Interviewer: The target is an anti-sigma factor antagonist from Bacteroidota, possibly one domain of the full protein.
Target sequence: MLVIDKNNPGYVVASFPQDKQRLNVVVSDEFKKQLYKLIDDGASVVIVDFTHVDFIDSSGFGAIVATFNHARNHQVTFKLCCIASSVMNLIKITKLDQVLQIYPSLDEAIQSIS
Starting binder, a 78-residue minibinder: MEEEEIFEGLTAEEMEKAMRLLERMAESLQREYIYFVVNGDGGGEDEEASEEILEQMADAIFELDYLKNIARDILRRR

Computed backbone of the complex, before any changes:
Amino acid sequence: MLVIDKNNPGYVVASFPQDKQRLNVVVSDEFKKQLYKLIDDGASVVIVDFTHVDFIDSSGFGAIVATFNHARNHQVTFKLCCIASSVMNLIKITKLDQVLQIYPSLDEAIQSIS
Amino acid sequence: MEEEEIFEGLTAEEMEKAMRLLERMAESLQREYIYFVVNGDGGGEDEEASEEILEQMADAIFELDYLKNIARDILRRR
Repeated sequence: MLVIDKNNPGYVVASFPQDKQRLNVVVSDEFKKQLYKLIDDGASVVIVDFTHVDFIDSSGFGAIVATFNHARNHQVTFKLCCIASSVMNLIKITKLDQVLQIYPSLDEAIQSIS
Repeated sequence: MEEEEIFEGLTAEEMEKAMRLLERMAESLQREYIYFVVNGDGGGEDEEASEEILEQMADAIFELDYLKNIARDILRRR
């Protein structure tokens, strides 16, 4: 369900190809599976581009948190970018904005590495 | 509309008390949620159970925020 771009020195970008993507129970296991594989395979930095995501429910937040913890346990930097305001409101309600590294754009997420 | 019925018949004072209670419950649950997010062992003995608990916490946080906003909107209309 994610498109993985590994053609970058020092980071990997995962993105959602489907417009108006919802991150929910239907896709949360595949989301984790794809990102865990990147982490397990030794990625240094994983950036997830949320440009096409317009909704995240509690299952989706669970998948993000699980991935955050998996990355942390493997000393992998986990960054999110391009989160729509509607989704950011949900992130703030849970206070996950105090924990997750979130950037307004992919360029800013990349720049934050150096 | 059904959620507004929960507050039907309450005085402004009772409504403010209800809002404060909802806010305190949400704040308590937010603290627990973030504690488990930061200190949770996702790779521990029962990762799936931990994820389910976090899902339930997030659901509860969203519901409490929703109810609080309804109560606030009712008070502002008065």
Everything we say about structure and binding here is computed; none of it has been measured at the bench. Take D41E first. Does this substitution leave the binder binding the target any differently from the parent?

Designer: Asp41 sits in a loop of the binder, where it only grazes the target's Asn73. The predicted answer is no, essentially no differently, so the parent stays as it is. Glu41 has no lasting contact with the target. Both residues are acidic, so the substitution adds length but keeps the charge, and there was little contact to lose.

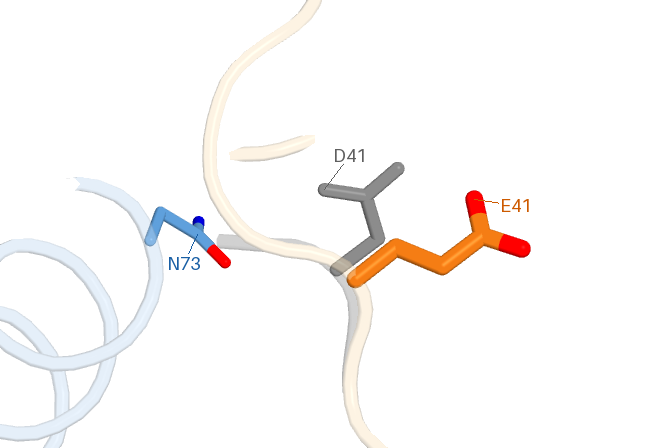
Close-up of D41E, with the old side chain in gray, the new one in orange and the target's Asn73 in blue. These views use one predicted model apiece and draw its polar contacts as dashes; the discussion ignores those that don't recur across predictions.

Interviewer: Same loop position, but now D41F. Enhancing, neutral or detrimental for affinity?

Designer: The residue being replaced is the same Asp41, with its marginal touch on Asn73. The variant is predicted to be enhancing, and D41F joins the parent. Phe41 lies against the target's Val65, Ala66 and Asn69, while the neighbouring Gly40 loses its backbone hydrogen bond to the target's Arg72. The gain could come from the new packing or from removing a negative charge. This variant alone can't separate the two.

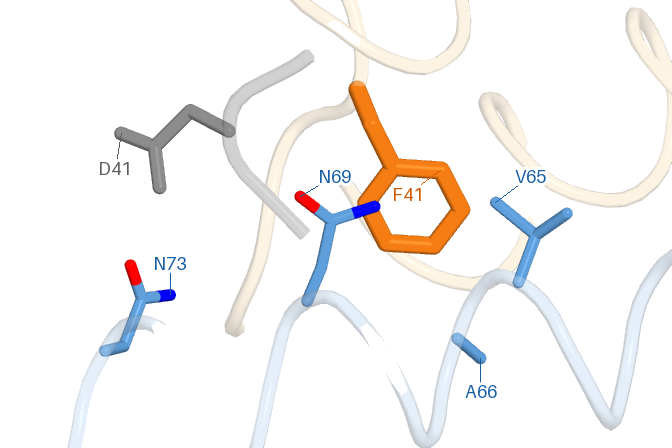
Close-up of D41F, with the target's Val65, Ala66, Asn69 and Asn73.

Interviewer: Next, S50I, on the binder's third helix. Does it compromise binding relative to the parent?

Designer: Ser50 has no lasting contact with the target. The prediction is that the variant simply matches the parent, which is kept. Ile50 doesn't reach the target either. A few contacts shift elsewhere: Val37 and Phe41 gain backbone hydrogen bonds to the target's Arg72 and Asn69, while Glu47 loses its hydrogen bond to Tyr36. A position facing away from the target probably has little direct say in binding.

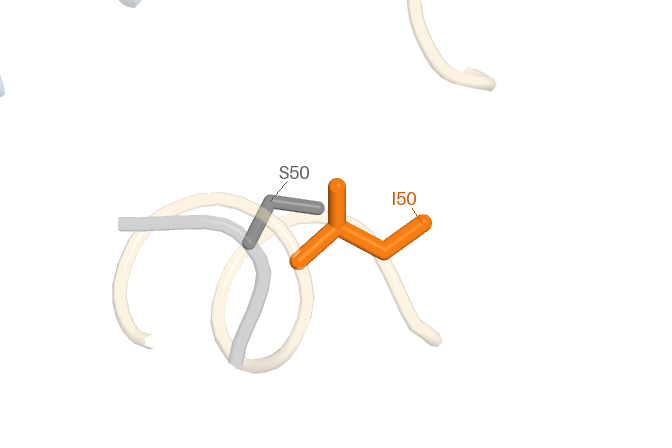
Close-up of S50I, where no target residue is close enough to be drawn.

Interviewer: E47D, also on the third helix. Would swapping it into the parent improve our hit?

Designer: Glu47 forms a salt bridge with the target's Lys32, and it both hydrogen-bonds to and packs against the target's Tyr36. The swap is predicted to be a setback, so Glu47 stays. Asp47 keeps none of those contacts, and Ala58 also loses its touch on the target's Ser58. The charge is unchanged, so the likely problem is length: aspartate is one carbon shorter and seems not to reach.

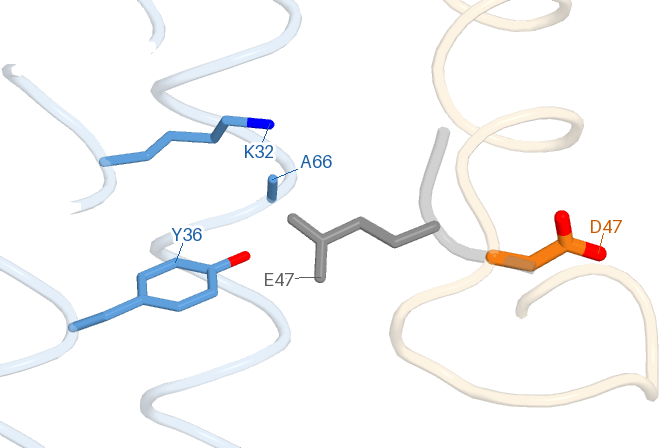
Close-up of E47D, with the target's Lys32, Tyr36 and Ala66.

Interviewer: Now the second helix, with Y33Q. Favourable or unfavourable?

Designer: Tyr33 packs against the target's Thr94 and Leu96. The substitution is predicted to be strongly unfavourable, and the parent is unchanged. The model can't place Gln33 with any confidence, so there are no new contacts to read. A plausible reason is that glutamine gives up the aromatic ring and puts a polar amide beside a greasy leucine.

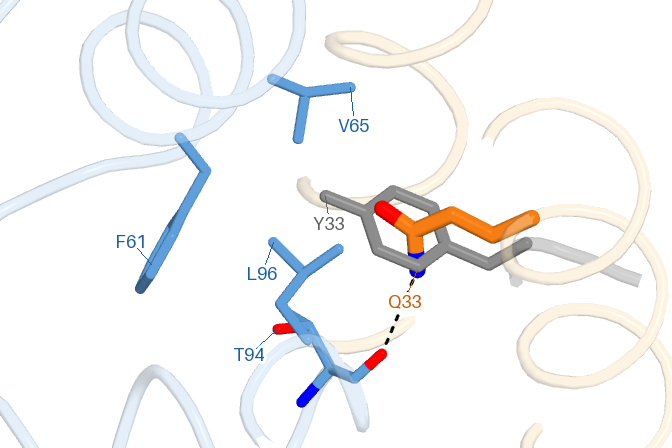
Close-up of Y33Q, with the target's Phe61, Val65, Thr94 and Leu96.

Interviewer: E51Y, back on the third helix. Does the variant bind any differently from the parent?

Designer: Glu51 makes a salt bridge with the target's Lys32 and packs against Lys32 and Ala66. The prediction is yes, more weakly, so Glu51 remains. Tyr51 finds new packing on the target's Val65 and keeps Ala66, but it loses Lys32 altogether. The aromatic contact apparently doesn't repay the lost charge pairing.

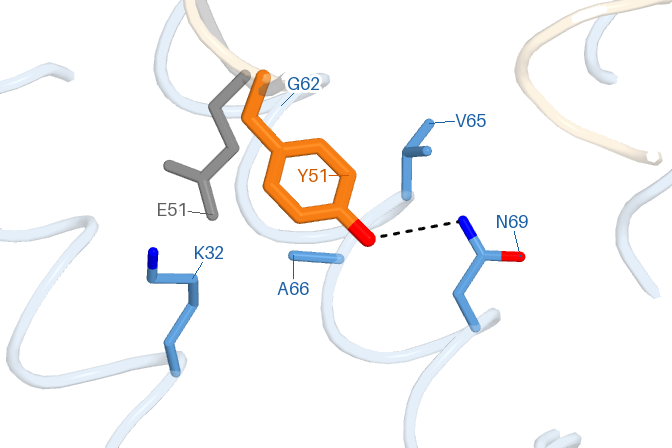
Close-up of E51Y, with the target's Lys32, Gly62, Val65, Ala66 and Asn69.

Interviewer: I34M swaps one hydrophobic residue for another. How would you classify its effect on affinity?

Designer: Ile34, on the second helix, packs against the target's Lys95, Leu96 and Val99. The variant is predicted to be severely detrimental, and the parent stands. Met34 still touches Lys95 and Val99 but not Leu96. Methionine is longer and more flexible than the branched isoleucine, so it may fill this spot less well. Even so, one lost contact seems a small cause for so large a drop.

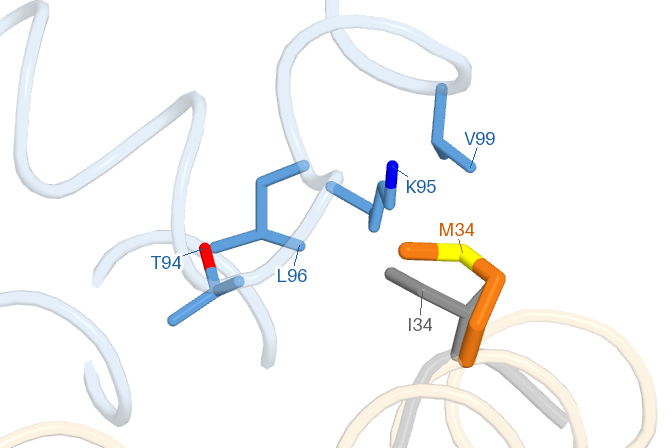
Close-up of I34M, with the target's Thr94, Lys95, Leu96 and Val99.

Interviewer: A58G trims a small residue on the third helix to nothing. Does that compromise binding?

Designer: Ala58 packs against the target's Ser58. Yes, the computed ranking falls a long way, and alanine is kept. Gly58 has no confidently modelled placement. Glycine has no side chain to offer the target, and it also makes helices more flexible. Either could contribute.

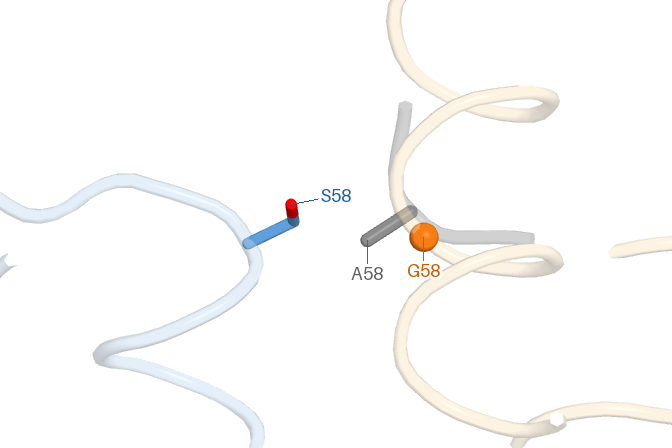
Close-up of A58G, with the target's Ser58.

Interviewer: And in the other direction, A58V. Would that swap improve our hit?

Designer: It starts from the same Ala58, resting on the target's Ser58. The swap is a predicted improvement, so the parent now carries D41F/A58V. Val58 keeps Ser58 and adds the target's Phe61. There are losses too: Tyr33 no longer touches Thr94, and Glu47 drops its hydrogen bond to Tyr36. The likely benefit is extra hydrophobic bulk against Phe61.

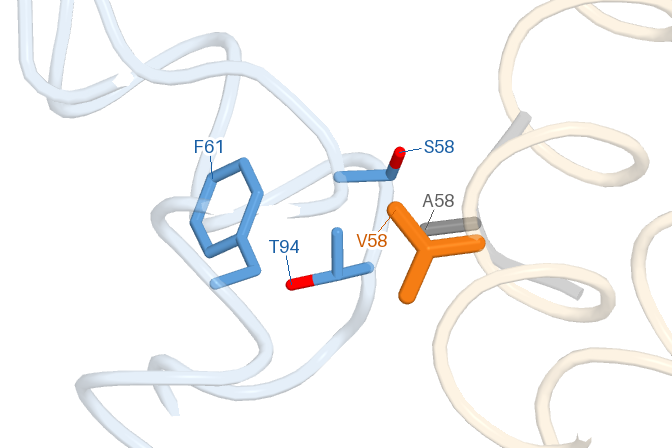
Close-up of A58V, with the target's Ser58, Phe61 and Thr94.

Interviewer: Back to the loop, for F41W. Favourable or unfavourable?

Designer: In the current parent, Phe41 packs against the target's Asn69. The variant is predicted to be neither; it looks neutral, and Phe41 stays. Trp41 makes no lasting contact with the target, yet the ranking hardly moves. That suggests the ring's packing here contributes little.

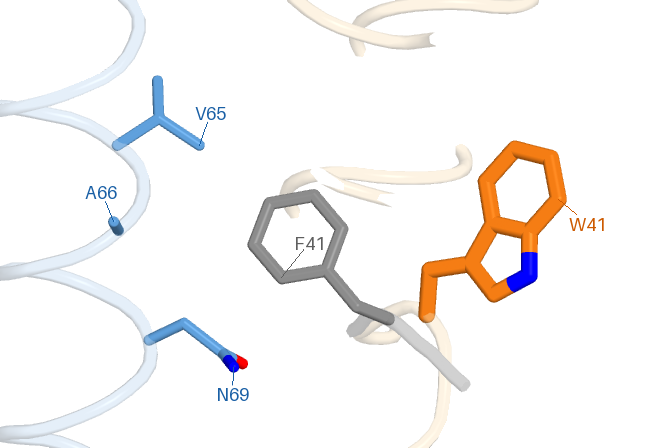
Close-up of F41W, with the target's Val65, Ala66 and Asn69.

Interviewer: F62Y adds a single hydroxyl on the third helix. Does the binder bind any differently?

Designer: Phe62 packs against four target residues: Phe61, Leu90, Ile93 and Thr94. The prediction is yes, far more weakly, so phenylalanine is retained. Oddly, Tyr62 keeps all four contacts and adds a hydrogen bond to the backbone of Leu90. The contact list therefore doesn't explain the drop. One possibility is the cost of burying a polar hydroxyl among mostly hydrophobic neighbours.

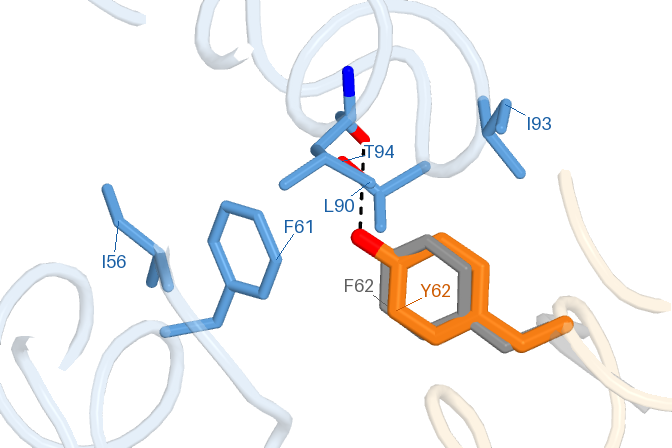
Close-up of F62Y, with the target's Ile56, Phe61, Leu90, Ile93 and Thr94.

Interviewer: F41H, at the loop position again. Enhancing, neutral or detrimental?

Designer: Phe41's contact is still the packing on the target's Asn69. The substitution is predicted to be neutral, and the parent carries on unchanged. His41 swaps that packing for a backbone hydrogen bond to Asn69, while Val38 loses Val99 and Val58 loses Phe61. A smaller, more polar ring seems to be tolerated here.

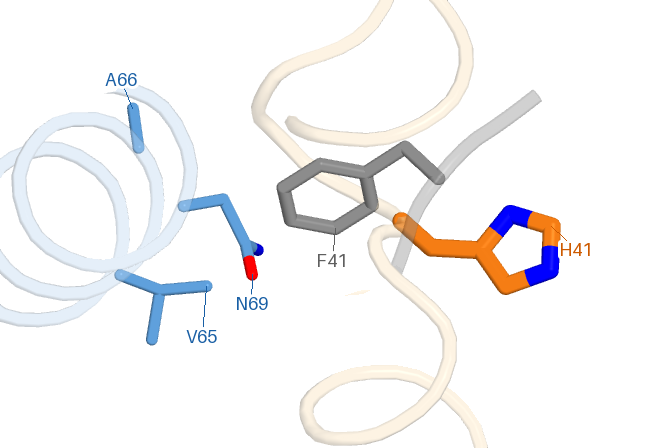
Close-up of F41H, with the target's Val65, Ala66 and Asn69.

Interviewer: V37R puts a long, charged side chain on the second helix. Does it compromise binding?

Designer: Val37 packs against the target's Val65, Phe68 and Leu96, and its backbone hydrogen-bonds to Arg72. Yes, the variant is predicted to be much worse, and valine stays. Arg37 can't be placed confidently. A large positive charge is a poor match for a hydrophobic patch, and that is the likeliest reason.

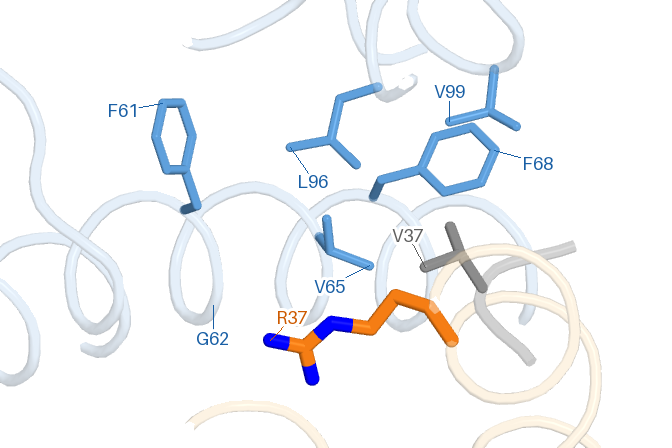
Close-up of V37R, with the target's Phe61, Gly62, Val65, Phe68, Leu96 and Val99.

Interviewer: What about a positive charge in the loop instead, with F41K? Would that swap improve our hit?

Designer: Phe41, as before, packs on the target's Asn69. The model calls this a lateral change, so the parent is kept. Lys41 makes no lasting contact with the target, and Val37 loses its backbone hydrogen bond to Arg72. The loop probably sits at the edge of the interface, where a charged side chain can stay in water.

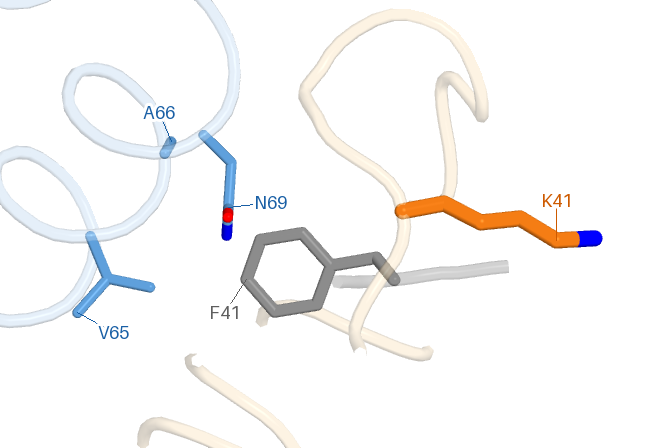
Close-up of F41K, with the target's Val65, Ala66 and Asn69.

Interviewer: I34H returns to the second helix. Favourable or unfavourable?

Designer: Ile34 still packs against the target's Lys95, Leu96 and Val99. The variant is predicted to be strongly unfavourable, and isoleucine is retained. His34 keeps only Val99. Tyr33 and Val58 pick up contacts with Thr94, but these evidently don't compensate. Histidine is more polar than isoleucine, which fits poorly beside Leu96 and Val99.

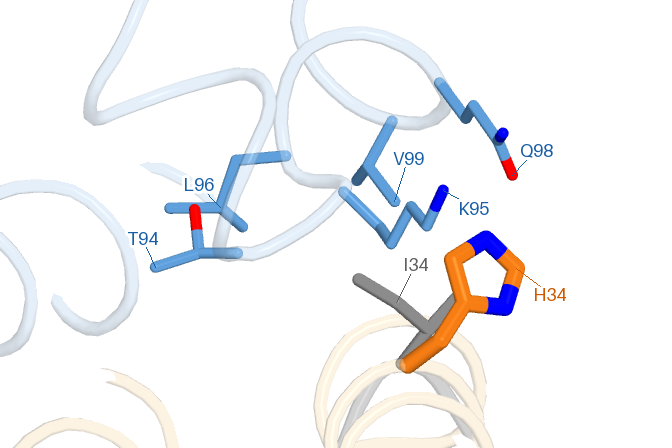
Close-up of I34H, with the target's Thr94, Lys95, Leu96, Gln98 and Val99.

Interviewer: F62W trades one aromatic residue for a larger one. Any difference in binding from the parent?

Designer: Phe62 has the same four partners as before: the target's Phe61, Leu90, Ile93 and Thr94. The prediction is yes, more weakly, and Phe62 stays. Trp62 keeps all four, adds Asp57 and Ser58, and hydrogen-bonds to the backbone of Leu90. Again, more contacts don't mean a better ranking. The larger ring may simply be too big for the space.

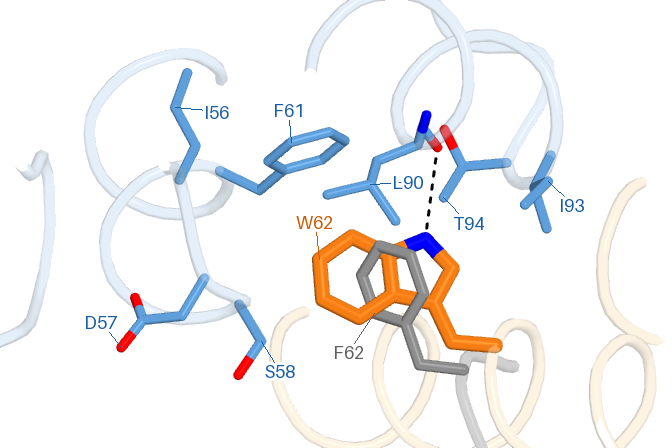
Close-up of F62W, with the target's Ile56, Asp57, Ser58, Phe61, Leu90, Ile93 and Thr94.

Interviewer: Q30D, on the second helix, places an acid near a target lysine. How do you classify it?

Designer: Gln30 hydrogen-bonds to the backbone of the target's Ile93 and packs against Lys95. The variant is predicted to be heavily detrimental, so glutamine is kept. Asp30 does form a salt bridge with Lys95, but the hydrogen bond to Ile93 is gone, and Ile34 loses Leu96 and Val99. The shorter side chain probably can't do both jobs, and the new charge pairing doesn't make up for it.

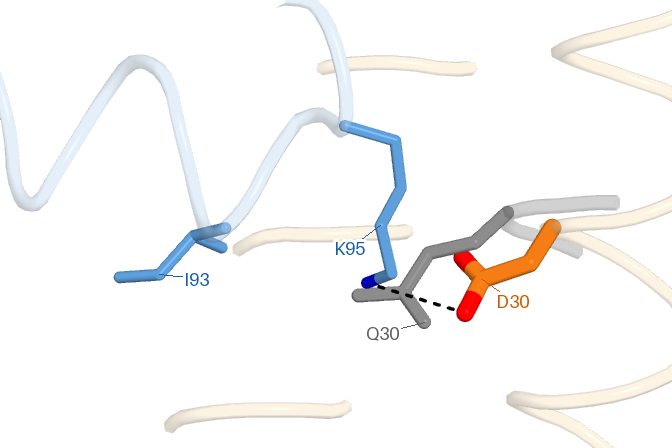
Close-up of Q30D, with the target's Ile93 and Lys95.

Interviewer: F41S leaves only a small polar side chain in the loop. Does it compromise binding?

Designer: The contact at stake is Phe41's packing on the target's Asn69. No, the variant is predicted to match the parent, which stays put. Ser41 has no lasting contact with the target. Tryptophan, histidine, lysine and serine all rank level with phenylalanine here, while the two acids ranked lower in the earlier background. What fits them all is that losing the negative charge matters more than which residue replaces it.

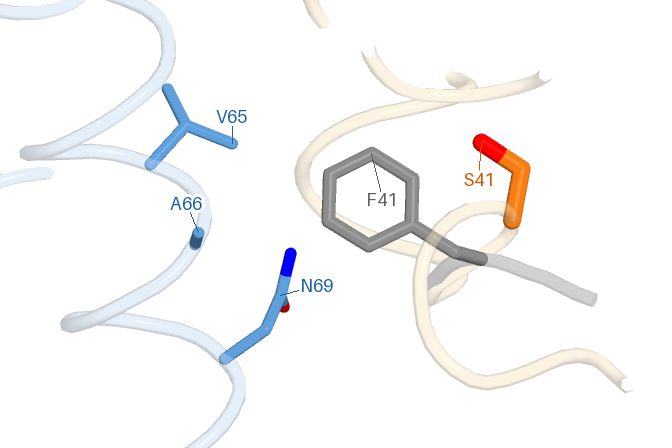
Close-up of F41S, with the target's Val65, Ala66 and Asn69.

Interviewer: L54A, on the third helix. Would this swap improve our hit?

Designer: Leu54 makes no lasting contact with the target. The swap is a predicted improvement, and the parent takes it on. Ala54 doesn't touch the target either. Elsewhere, Phe41 regains Ala66, Glu47 regains its hydrogen bond to Tyr36, and Val37's backbone hydrogen bond moves from Arg72 to Asn69. Any benefit must be indirect, and these shifts don't firmly explain it.

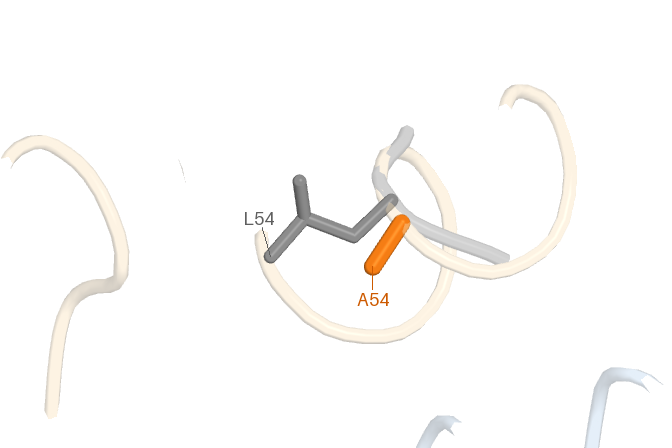
Close-up of L54A, where no target residue is close enough to be drawn.

Interviewer: So where does that leave the design?

Designer: The best design is the start plus D41F/L54A/A58V, and it is predicted to be far better than the starting binder.
Final sequence: MEEEEIFEGLTAEEMEKAMRLLERMAESLQREYIYFVVNGFGGGEDEEASEEIAEQMVDAIFELDYLKNIARDILRRR

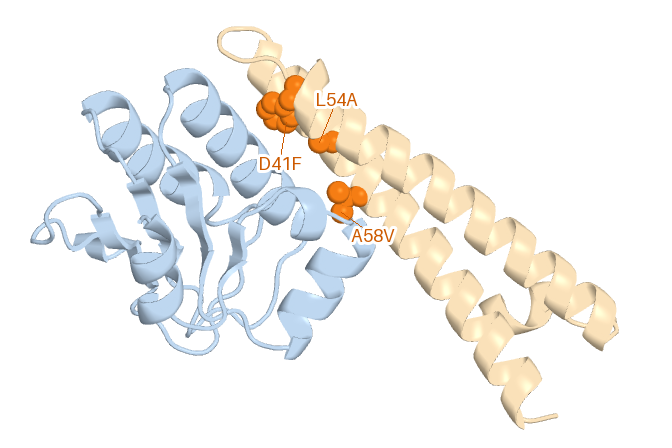
The whole final complex, with the target in pale blue, the binder in pale orange and the side chains that differ from the start as orange spheres.

Interviewer: What does this target want from a binder?

Designer: The predictions favor a hydrophobic core flanked by well-placed polar contacts. On the second helix, position 34 wants isoleucine against the target's Leu96 and Val99, since both methionine and histidine cost a great deal. Position 37 wants a small hydrophobic residue such as valine, not arginine. Position 33 wants tyrosine rather than glutamine.

On the third helix, position 62 wants phenylalanine specifically. Tyrosine and tryptophan both rank lower despite keeping its contacts, so don't judge a variant by counting contacts. Position 58 rewards modest bulk: valine over alanine, and alanine over glycine.

Interviewer: And the polar positions?

Designer: Glutamates at 47 and 51 suit the target's Lys32; shortening the first or replacing the second with tyrosine weakens predicted binding. Gln30 should stay, because its link to the backbone of Ile93 appears worth more than a salt bridge to Lys95. In the loop, avoid an acid at 41; beyond that, the choice looks open.

Positions 50 and 54 don't touch the target. One substitution there was neutral and the other helped, so such sites can still matter, for reasons the contacts don't show. Glu55, Asp59, Ile61 and Asp65 also touch the target in the model, but no variant tests them, so their importance remains open.